Binder edits against a Bacillota NAD-dependent epimerase/dehydratase domain protein

This site asks a small binder to satisfy several kinds of chemistry at once: a strand edge with backbone hydrogen bonds on offer, a helix bearing nonpolar side chains, and loops rich in arginine and lysine. It belongs to an NAD-dependent epimerase/dehydratase domain-containing protein from Bacillota. All structures and outcomes described here are computed predictions, and none comes from an assay.

Target sequence: MKDDEFKVAVIRPPIVYGKNCRGNYPRLAKMALRLPIFSNIDNERSMIYIDNLSEFIRILINNSSSGLFFPQNKSYVNTTELVRLIAKVHGKEIKTTKLFNWCVSLGIKKSAMFRKVFGSLVYEKEMIGGPKSLMRDAHLDYEMILFDESIKCTEH

Starting 66-residue minibinder: MKYLIEIELPDPEDGDGPKRVKVPRVYLSKKDKEKGYKKIISFVENYLGKKIDPSKFDIESFEVIE

The predicted pose of the binder on its target:
């Protein structure tokens, strides 16, 4: 009887966020708490809450699935909405404006920091086990915590 | 069966950039999946919360005994 003797799974998540995670999310959280107004930028980013990543890894290991995987939260993240939601969790209202969008666009061209905050970085949902994809052995719901609740958990 | 897991985490400091950190490979046996899971999650959580050298994290590699 021939069995699979060797299986390989490669997992490439997008930006991971959660309580005490380093990176771009803490920068945005500081802005949400300090700024009364924020740019209204139309961008999309793939992100994954750390507990959802952990659940994906659990499912993958339990099923002994192999291949290349790009787990992510079901929804793409808009930076402005993320900042607004973080502020809302802390009882703050942030107003948004498109008045500064030309400055932001110029900053994206000239500064890596602006690109890290305002740029777009999405994974294709059709290619990996997103909500609408067939991911046979790993199509179980790994998004145990939805985006809004994940921000509440991260901020508390 | 040998089961190899590799995790390529985005560098938390690189945001939209292409930099990724490869976790040392973790080999799992069928009989010890939970131990492997816990070690992988421990690494992920420690790396994301602290800037640690991935090559110095103690991730156990398992040789499958046939």
């Amino acid at each position: 009887m021939k069995d699979d003797e060797f299986k390989v799974a490669v997992i490439r998540p997008p930006i991971v966020y959660g309580k005490n995670c380093r990176g771009n999310y803490p920068r945005l959280a500081k802005m949400a708490l300090r700024l009364p107004i924020f740019s209204n930028i139309d961008n999309e980013r793939s992100m994954i809450y750390i507990d959802n990543l952990s659940e994906f890894i659990r499912i993958l290991i339990n099923n002994s699935s192999s291949g290349l995987f790009f787990p992510q939260n079901k929804s793409y993240v808009n930076t402005t909405e993320l900042v607004r939601l973080i502020a809302k969790v802390h009882g703050k209202e942030i107003k948004t404006t498109k008045l500064f969008n030309w400055c932001v666009s110029l900053g994206i061209k000239k500064s890596a920091m602006f690109r890290k905050v305002f740029g777009s970085l999405v994974y294709e949902k059709e290619m990996i086990g997103g909500p609408k994809s067939l991911m046979r052995d790993a199509h179980l719901d790994y998004e145990m915590i939805l985006f809004d609740e994940s921000i509440k958990c991260t901020e508390h | 069966m040998k089961y190899l897991i590799e995790i390529e985490l985005p560098d938390p400091e690189d945001g939209d950039g292409p930099k990724r950190v490869k976790v040392p490979r973790v080999y799992l046996s069928k009989k010890d999946k939970e131990k492997g899971y816990k070690k992988i999650i421990s690494f992920v959580e420690n790396y994301l919360g602290k800037k640690i050298d991935p090559s110095k994290f103690d991730i156990e590699s398992f040789e499958v005994i046939e």

The binder's first strand pairs with the target strand around Lys7 to Ile11, while its helix lies against target Ser54 to Ile61. Each round edits the binder and is compared with the running best, initially the starting design.

Round 1 tests p.Glu8Gln/p.Glu13Gly/p.Tyr47Phe. Glu8 forms a salt bridge with target Arg12, loop residue Glu13 does so with target Arg22 and Arg27, and Tyr47 bonds to target Arg22 through its backbone. The variant ranks about level and is not kept. Gln8 hydrogen-bonds to target Arg12 and Phe47 retains the backbone bond, while Gly13 loses the salt bridges, which therefore seem dispensable.

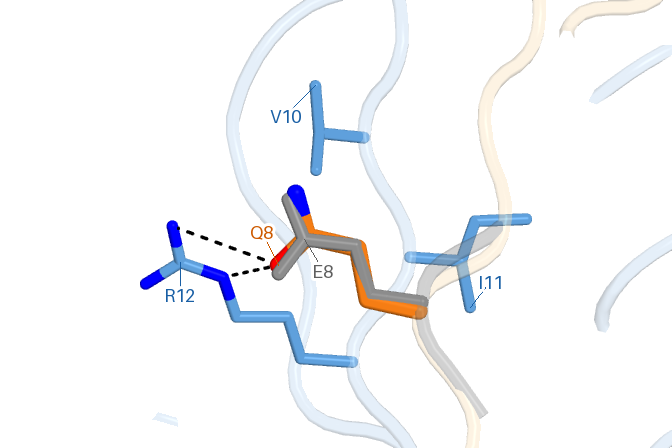
Edit p.Glu8Gln beside target Val10, Ile11 and Arg12, with the old side chain gray, the new one orange and target residues blue. Each close-up shows one of several predicted models, with close polar atoms joined by dashes; some don't hold up in repeat predictions, and the text doesn't count them.

Round 2 makes p.Tyr3Leu/p.Arg20Ser/p.Leu48Phe. Tyr3, on the first strand, packs against target Lys7, Ala9 and Ile61 and bonds to the backbone of target Leu60 and Ser65. Arg20 bonds to target Pro13 and Tyr123, and Leu48 touches target Val16 and Cys21. The result is a poorer predicted binder. Leu3 reaches only target Lys7, Ser20 makes no lasting contact, and Phe48 loses target Cys21. Removing the tyrosine's ring and hydroxyl is a plausible cause.

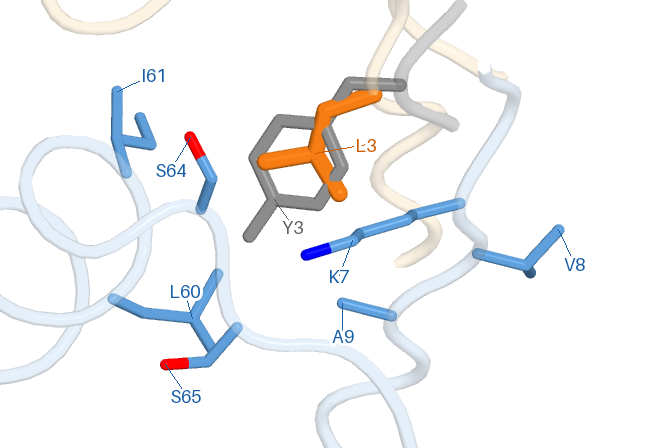
Edit p.Tyr3Leu with target Lys7, Ala9, Leu60, Ile61 and Ser65.

In round 3, p.Pro10Trp/p.Lys33Val/p.Lys50Gln alters a proline resting on target Pro13 to Ile15, a helix lysine bonded to target Ile61, Asn62 and Ser64, and a loop lysine whose backbone bonds to target Arg22. The set underperforms in silico. Trp10 trades target Pro13 for Tyr123 and Gln50 meets target Gly18 and Cys21, but Val33 cannot replace the lysine's hydrogen bonds, which may outweigh those additions.

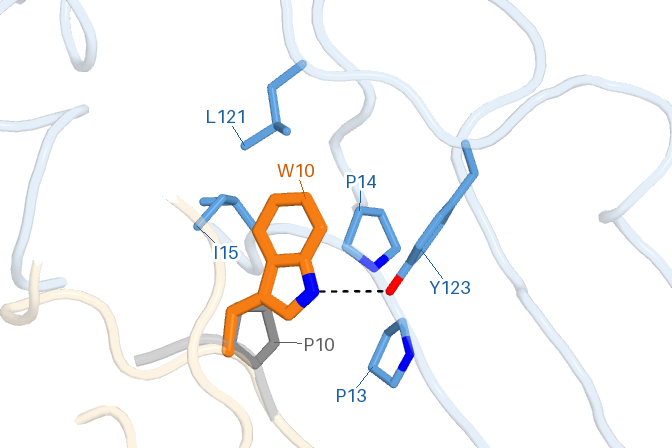
Edit p.Pro10Trp with target Pro13, Pro14, Ile15 and Tyr123.

Round 4 introduces p.Ile7Pro/p.Glu13Phe/p.Ile41Thr. Ile7 contacts target Ile11, Glu13 pairs with target arginines, and Ile41 lies against target Ser54 and Ile57. The variant ranks far lower, with no reliable binding mode. Proline may distort the pairing strand, though its effect is not isolated.

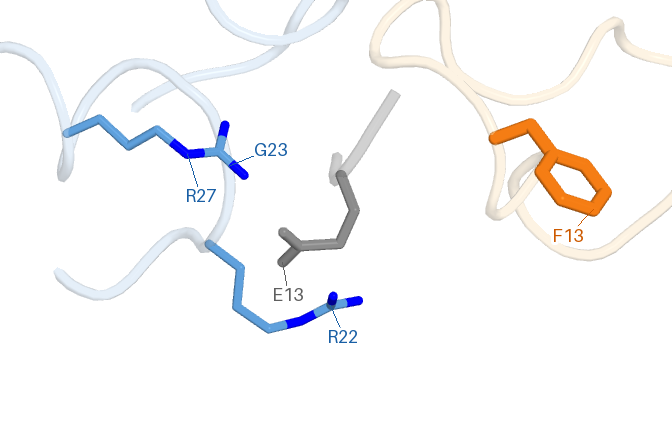
Edit p.Glu13Phe, laid onto the earlier pose, near target Arg22, Gly23 and Arg27.

Round 5 applies p.Pro12Arg/p.Asp14His/p.Tyr37Arg. In the loop, Pro12 touches target Arg22 and Asp14 grazes target Lys116. On the helix, Tyr37 covers target Ile57, Arg58 and Ile61 and bonds to the backbone of target Ser54. The combination is computed to be strongly unfavorable, and its placement is uncertain. Both new arginines would face target arginines, suggesting repulsion.

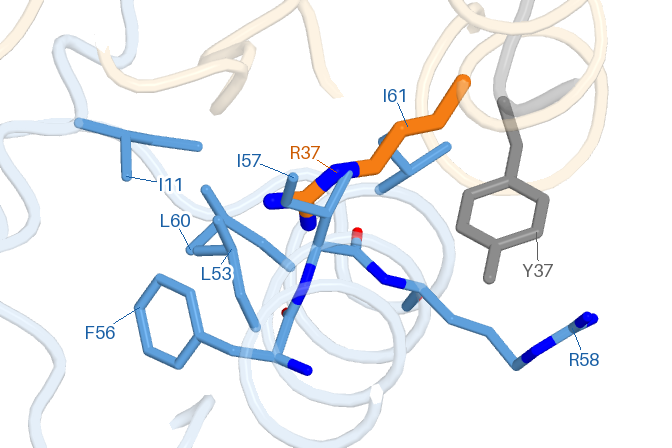
Edit p.Tyr37Arg, laid onto the earlier pose, near target Ile57, Arg58 and Ile61.

Round 6 combines p.Lys2Leu/p.Leu4Ala/p.Leu48Phe/p.Lys50Arg. Lys2 and Leu4 pair with the target strand and touch its Phe6, while Leu48 and Lys50 bond to target Arg22. Predicted binding is essentially unchanged, and the edits are dropped. Leu2 and Ala4 preserve the backbone pairing, which probably matters more than their side chains. Phe48 spreads over target Val16 to Gly18 and Arg50 pairs with target Asp51, but both give up the bonds to target Arg22.

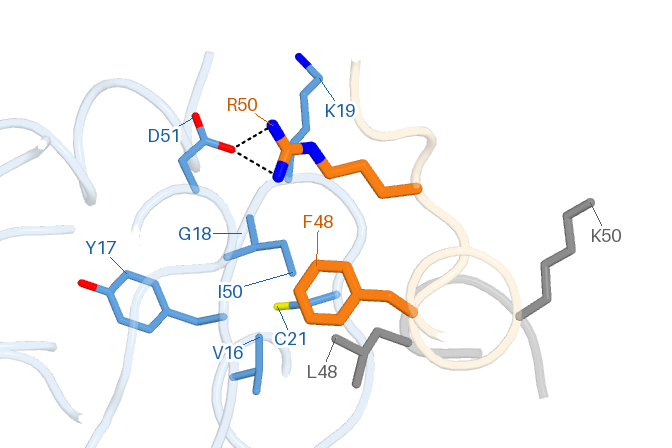
Edits p.Leu48Phe/p.Lys50Arg with target Val16, Tyr17, Gly18, Lys19, Ile50 and Asp51.

In round 7, p.Pro12Gln/p.Tyr37Asp/p.Lys51Asp replaces two loop residues touching target Arg22 and the aromatic ring over the target helix. This design ranks lower. Gln12 shifts to target Ile15 and Val16, Asp51 scarcely reaches target Arg22, and Asp37 only brushes target Arg58 and Ile61. A short, charged side chain likely covers the helix's nonpolar patch poorly.

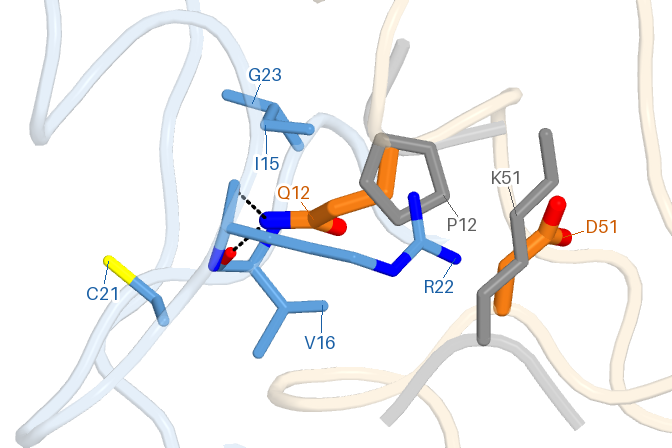
Edits p.Pro12Gln/p.Lys51Asp with target Ile15, Val16 and Arg22.

Round 8 tests p.Tyr3Gly/p.Glu6Arg/p.Tyr37Gln/p.Ile40Phe. Both tyrosines contact target Ile61, Glu6 pairs with the backbone of target Ala9 and Ile11, and Ile40 touches target Ile57. The variant underperforms severely in silico and has no dependable pose. Losing both rings could strip much of the packing against the target helix.

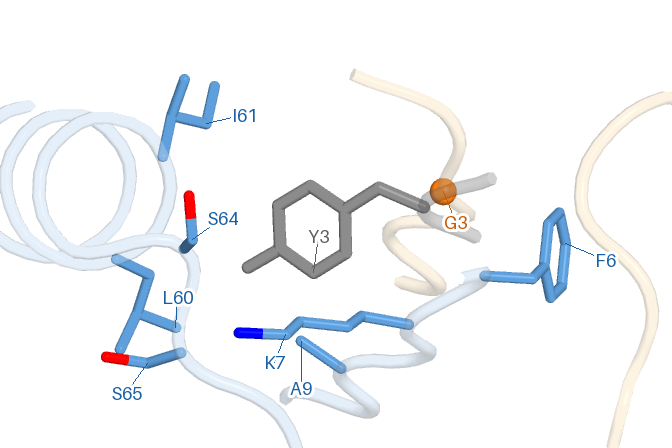
Edit p.Tyr3Gly with target Lys7, Ala9, Leu60, Ile61 and Ser65.

Round 9 makes p.Leu4Tyr/p.Pro10Asn/p.Arg20Lys/p.Ile41Val. The original residues contact, respectively, target Phe6 and Val8, Pro13 to Ile15, Pro13 and Tyr123, and Ser54 and Ile57. The change is computed to be roughly neutral and is not retained. Tyr4 reproduces the leucine's contacts, Asn10 keeps only target Ile15, Val41 keeps only target Ser54, and Lys20 disengages. These positions appear tolerant, although a new salt bridge from binder Asp11 to target Arg22 may compensate.

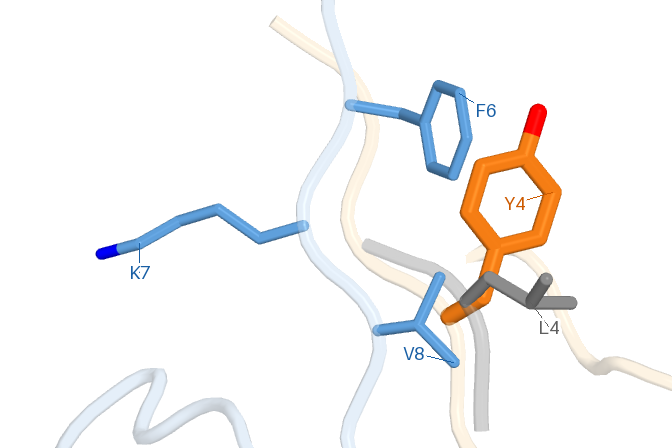
Edit p.Leu4Tyr with target Phe6, Lys7 and Val8.

Round 10 applies p.Glu8Lys/p.Pro10Gly/p.Tyr37Arg to the partner of target Arg12, the proline on target Pro13 to Ile15, and the ring beside target Arg58. The result is a much poorer predicted binder that cannot be placed with confidence. Positive charges again approach target arginines, and glycine may also loosen the strand's end.

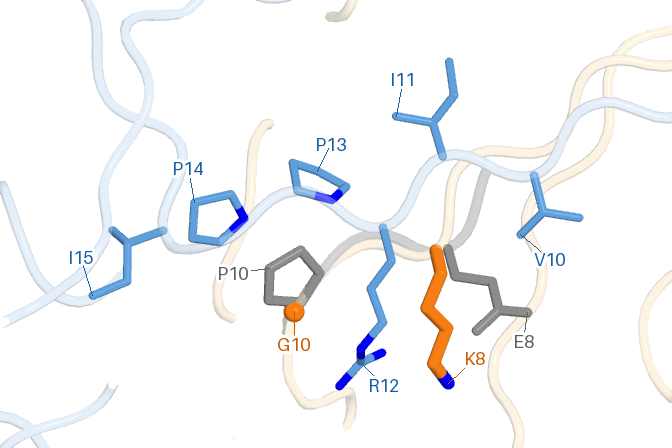
Edits p.Glu8Lys/p.Pro10Gly with target Arg12, Pro13, Pro14 and Ile15.

Round 11 introduces p.Ile5Leu/p.Arg20Asn/p.Lys51Glu, at residues touching target Ile61, target Pro13 and Tyr123, and target Arg22, respectively. The variant performs about equally in silico, so the running best stands. Leu5 adds target Ala9 and Ile11, and Glu51 pairs with target Arg22, but Asn20 makes no stable contact and salt bridges from binder Glu13 and Asp16 disappear. Gains and losses may cancel.

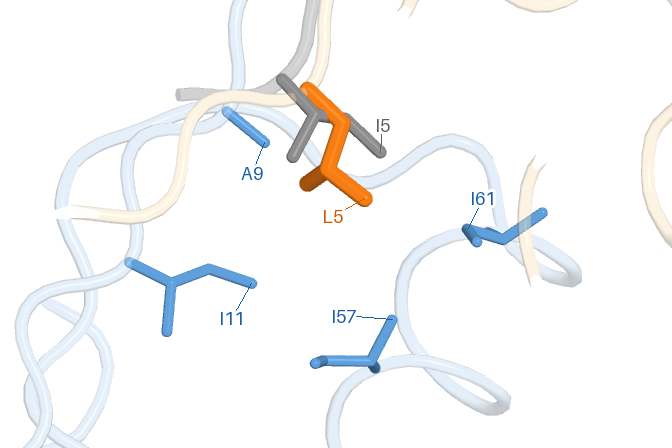
Edit p.Ile5Leu with target Ala9, Ile11, Ile57 and Ile61.

In round 12, p.Tyr3Thr/p.Pro12Tyr/p.Arg20Gln/p.Tyr47Glu changes the ring between the target's strand and helix, the arginine bonded to target Tyr123, and two neighbors of target Arg22. It ranks far lower, and no credible complex emerges. Since position 20 has tolerated other residues, the loss of Tyr3 or Pro12 is more suspect, with Glu47 also possible.

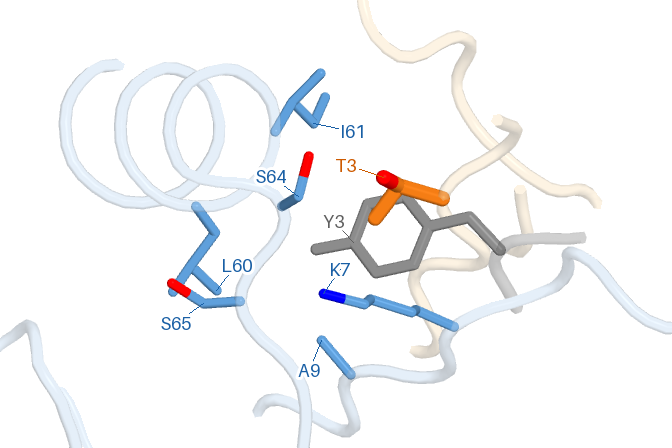
Edit p.Tyr3Thr with target Lys7, Ala9, Leu60, Ile61 and Ser65.

Round 13 rewrites part of the pairing strand with p.Glu6Ala/p.Ile7Tyr/p.Glu8Arg. All three original residues contact target Ile11, and Glu8 also pairs with target Arg12. The set is computed to be highly unfavorable, and the binder adopts a different pose. Backbone bonds persist and Tyr7 reaches target Ile57, but Arg8 sits close to target Arg12. Repulsion would fit both the lysine result and the tolerance of glutamine here, though the bulk of Tyr7 may contribute.

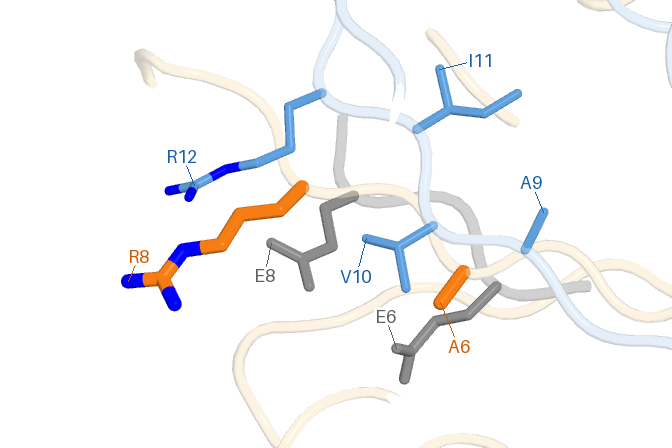
Edits p.Glu6Ala/p.Glu8Arg with target Ala9, Val10, Ile11 and Arg12.

Round 14 tests p.Asp16Gly/p.Lys35Asn/p.Tyr37Phe. Loop residue Asp16 forms a salt bridge with target Arg45, Lys35 has no regular partner, and Tyr37 covers the target helix. The ranking hardly moves, and the edits are set aside. Gly16 loses the salt bridge and Asn35 remains unengaged. Phe37 keeps the packing without the hydrogen bond, suggesting that the ring matters more than the hydroxyl.

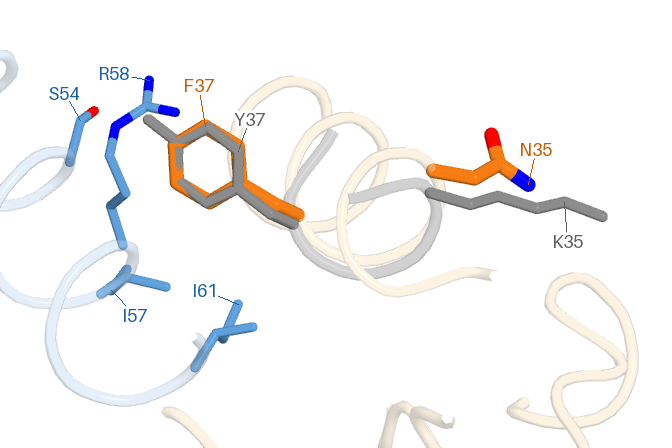
Edits p.Lys35Asn/p.Tyr37Phe with target Ser54, Ile57, Arg58 and Ile61.

Round 15 makes p.Pro10Tyr/p.Asp16Trp/p.Ile41Phe, at residues facing target Pro13 to Ile15, target Arg45, and target Ser54 and Ile57. This variant is a poorer predicted binder. Tyr10 and Trp16 find new partners, including target Tyr123 and Leu28, but Phe41 loses target Ile57, and binder Lys33 and Tyr37 each lose a hydrogen bond. The added bulk may unseat the binder helix.

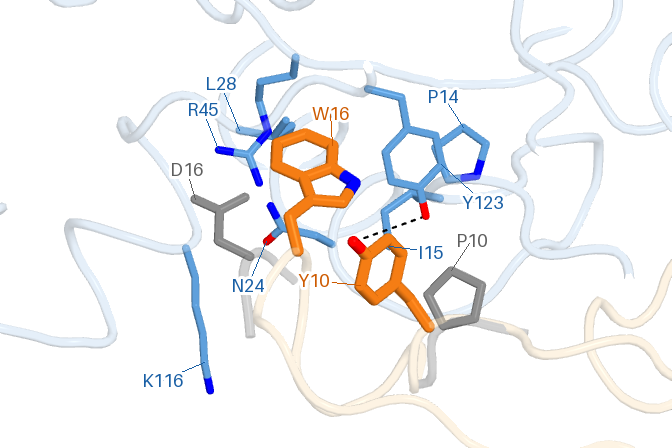
Edits p.Pro10Tyr/p.Asp16Trp with target Pro14, Ile15, Leu28, Arg45 and Tyr123.

Round 16 combines p.Lys2Arg/p.Leu28Ile/p.Leu48Thr/p.Lys50Val. Lys2 pairs with the target strand, Leu28 touches target Ile61, Leu48 rests on target Val16 and Cys21, and Lys50 bonds to target Arg22. The variant outperforms in silico and becomes the running best. Arg2 and Ile28 retain their predecessors' contacts, and Thr48 keeps target Val16 and the backbone bond to target Arg22. Val50 now packs against target Gly18, Cys21 and Ile50, with binder Ile52 joining at target Ile50. This compact nonpolar cluster may explain the gain, though no edit is isolated.

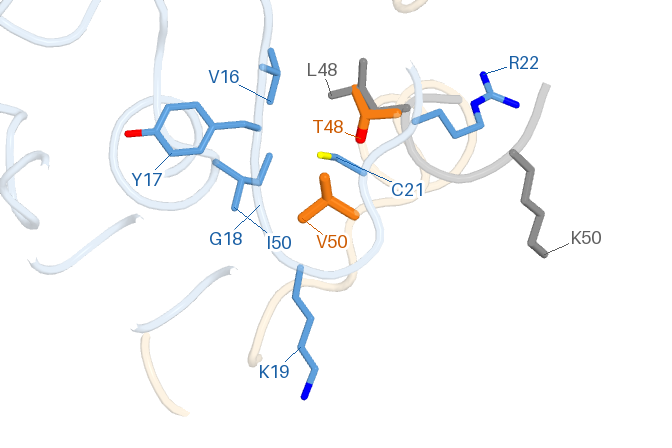
Edits p.Leu48Thr/p.Lys50Val with target Val16, Gly18, Cys21, Arg22 and Ile50.

Round 17 applies p.Tyr37Phe/p.Phe57Tyr/p.Ser61Glu. Tyr37 covers the target helix, while loop residues Phe57 and Ser61 contact target Ser54 and Arg58, respectively. The design ranks higher and is carried forward as the running best. Phe37 keeps most of the packing, Tyr57 extends to target Glu55 and Arg58, and the backbone of binder Asp58 bonds to target Arg58 and Asn62. Glu61 has no stable partner. Since Phe37 appeared earlier in a neutral set, the reseated loop is the likelier source of the gain.

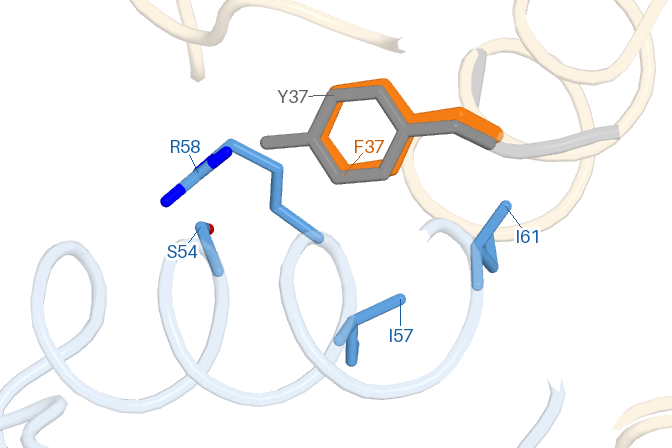
Edit p.Tyr37Phe with target Ser54, Ile57, Arg58 and Ile61.

Round 18 introduces p.Tyr3Leu/p.Ile5Leu/p.Gly15Pro. Tyr3 still bonds to target Leu60 and Ser65, Ile5 touches target Ile61, and loop residue Gly15 skims target Ile15 and Lys116. The set is computed to be unfavorable and is dropped. Leu5 again adds target Ala9 and Ile11 and Pro15 stays peripheral, while Leu3 retains only target Lys7. The echo of round 2 points to the missing tyrosine, although an effect of Pro15 is not excluded.

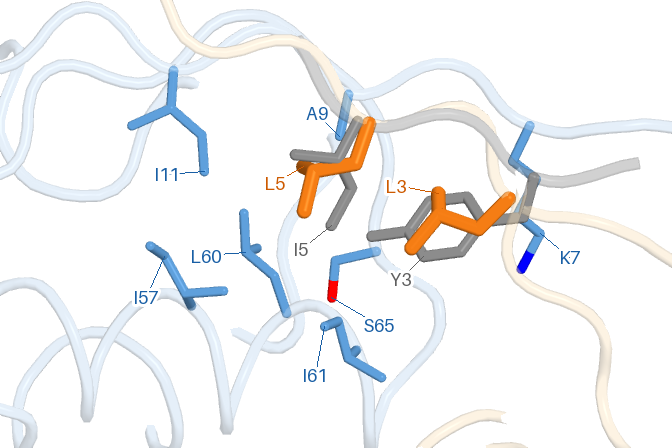
Edits p.Tyr3Leu/p.Ile5Leu with target Lys7, Ala9, Ile11, Leu60, Ile61 and Ser65.

The overall best is the round 17 design, which also carries the round 16 edits. It ranks far higher than the start, and its predicted interface is confident.

Final sequence: MRYLIEIELPDPEDGDGPKRVKVPRVYISKKDKEKGFKKIISFVENYTGVKIDPSKYDIEEFEVIE

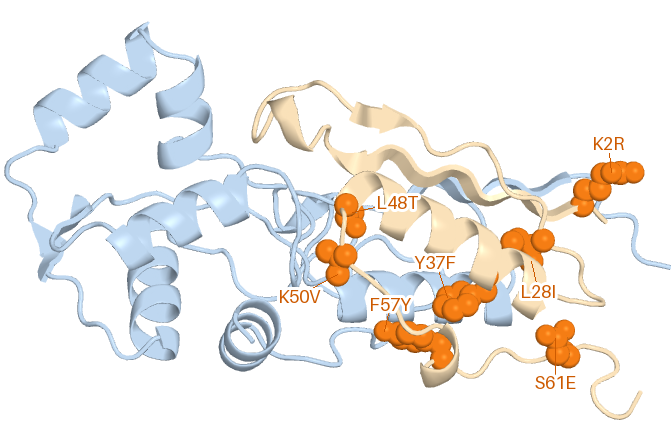
The final complex, with the target pale blue, the binder pale orange and side chains that differ from the start shown as orange spheres.

The predictions, all drawn from grouped edits, favor a binder strand whose positions 2 to 8 pair with target Glu5 to Ile11, with side-chain freedom at positions 2 and 4. They favor tyrosine at binder position 3, reaching the backbone of target Leu60 and Ser65, and an aromatic ring at 37 over target Ile57, Arg58 and Ile61. Binder position 8 suits glutamate or glutamine opposite target Arg12. The best design adds threonine at 48 and valine at 50 near target Val16, Cys21 and Ile50, and tyrosine at 57 along the target helix.

The predictions disfavor positive charge at binder position 8, small replacements for Tyr3, nonaromatic polar residues at 37, and large aromatics at 10. Every variant replacing binder Ile7 or Pro12 also ranks lower. The side-chain contacts of binder Glu13, Asp16 and Arg20 appear expendable, so the strand pairing and the aromatic packing are the features to preserve first.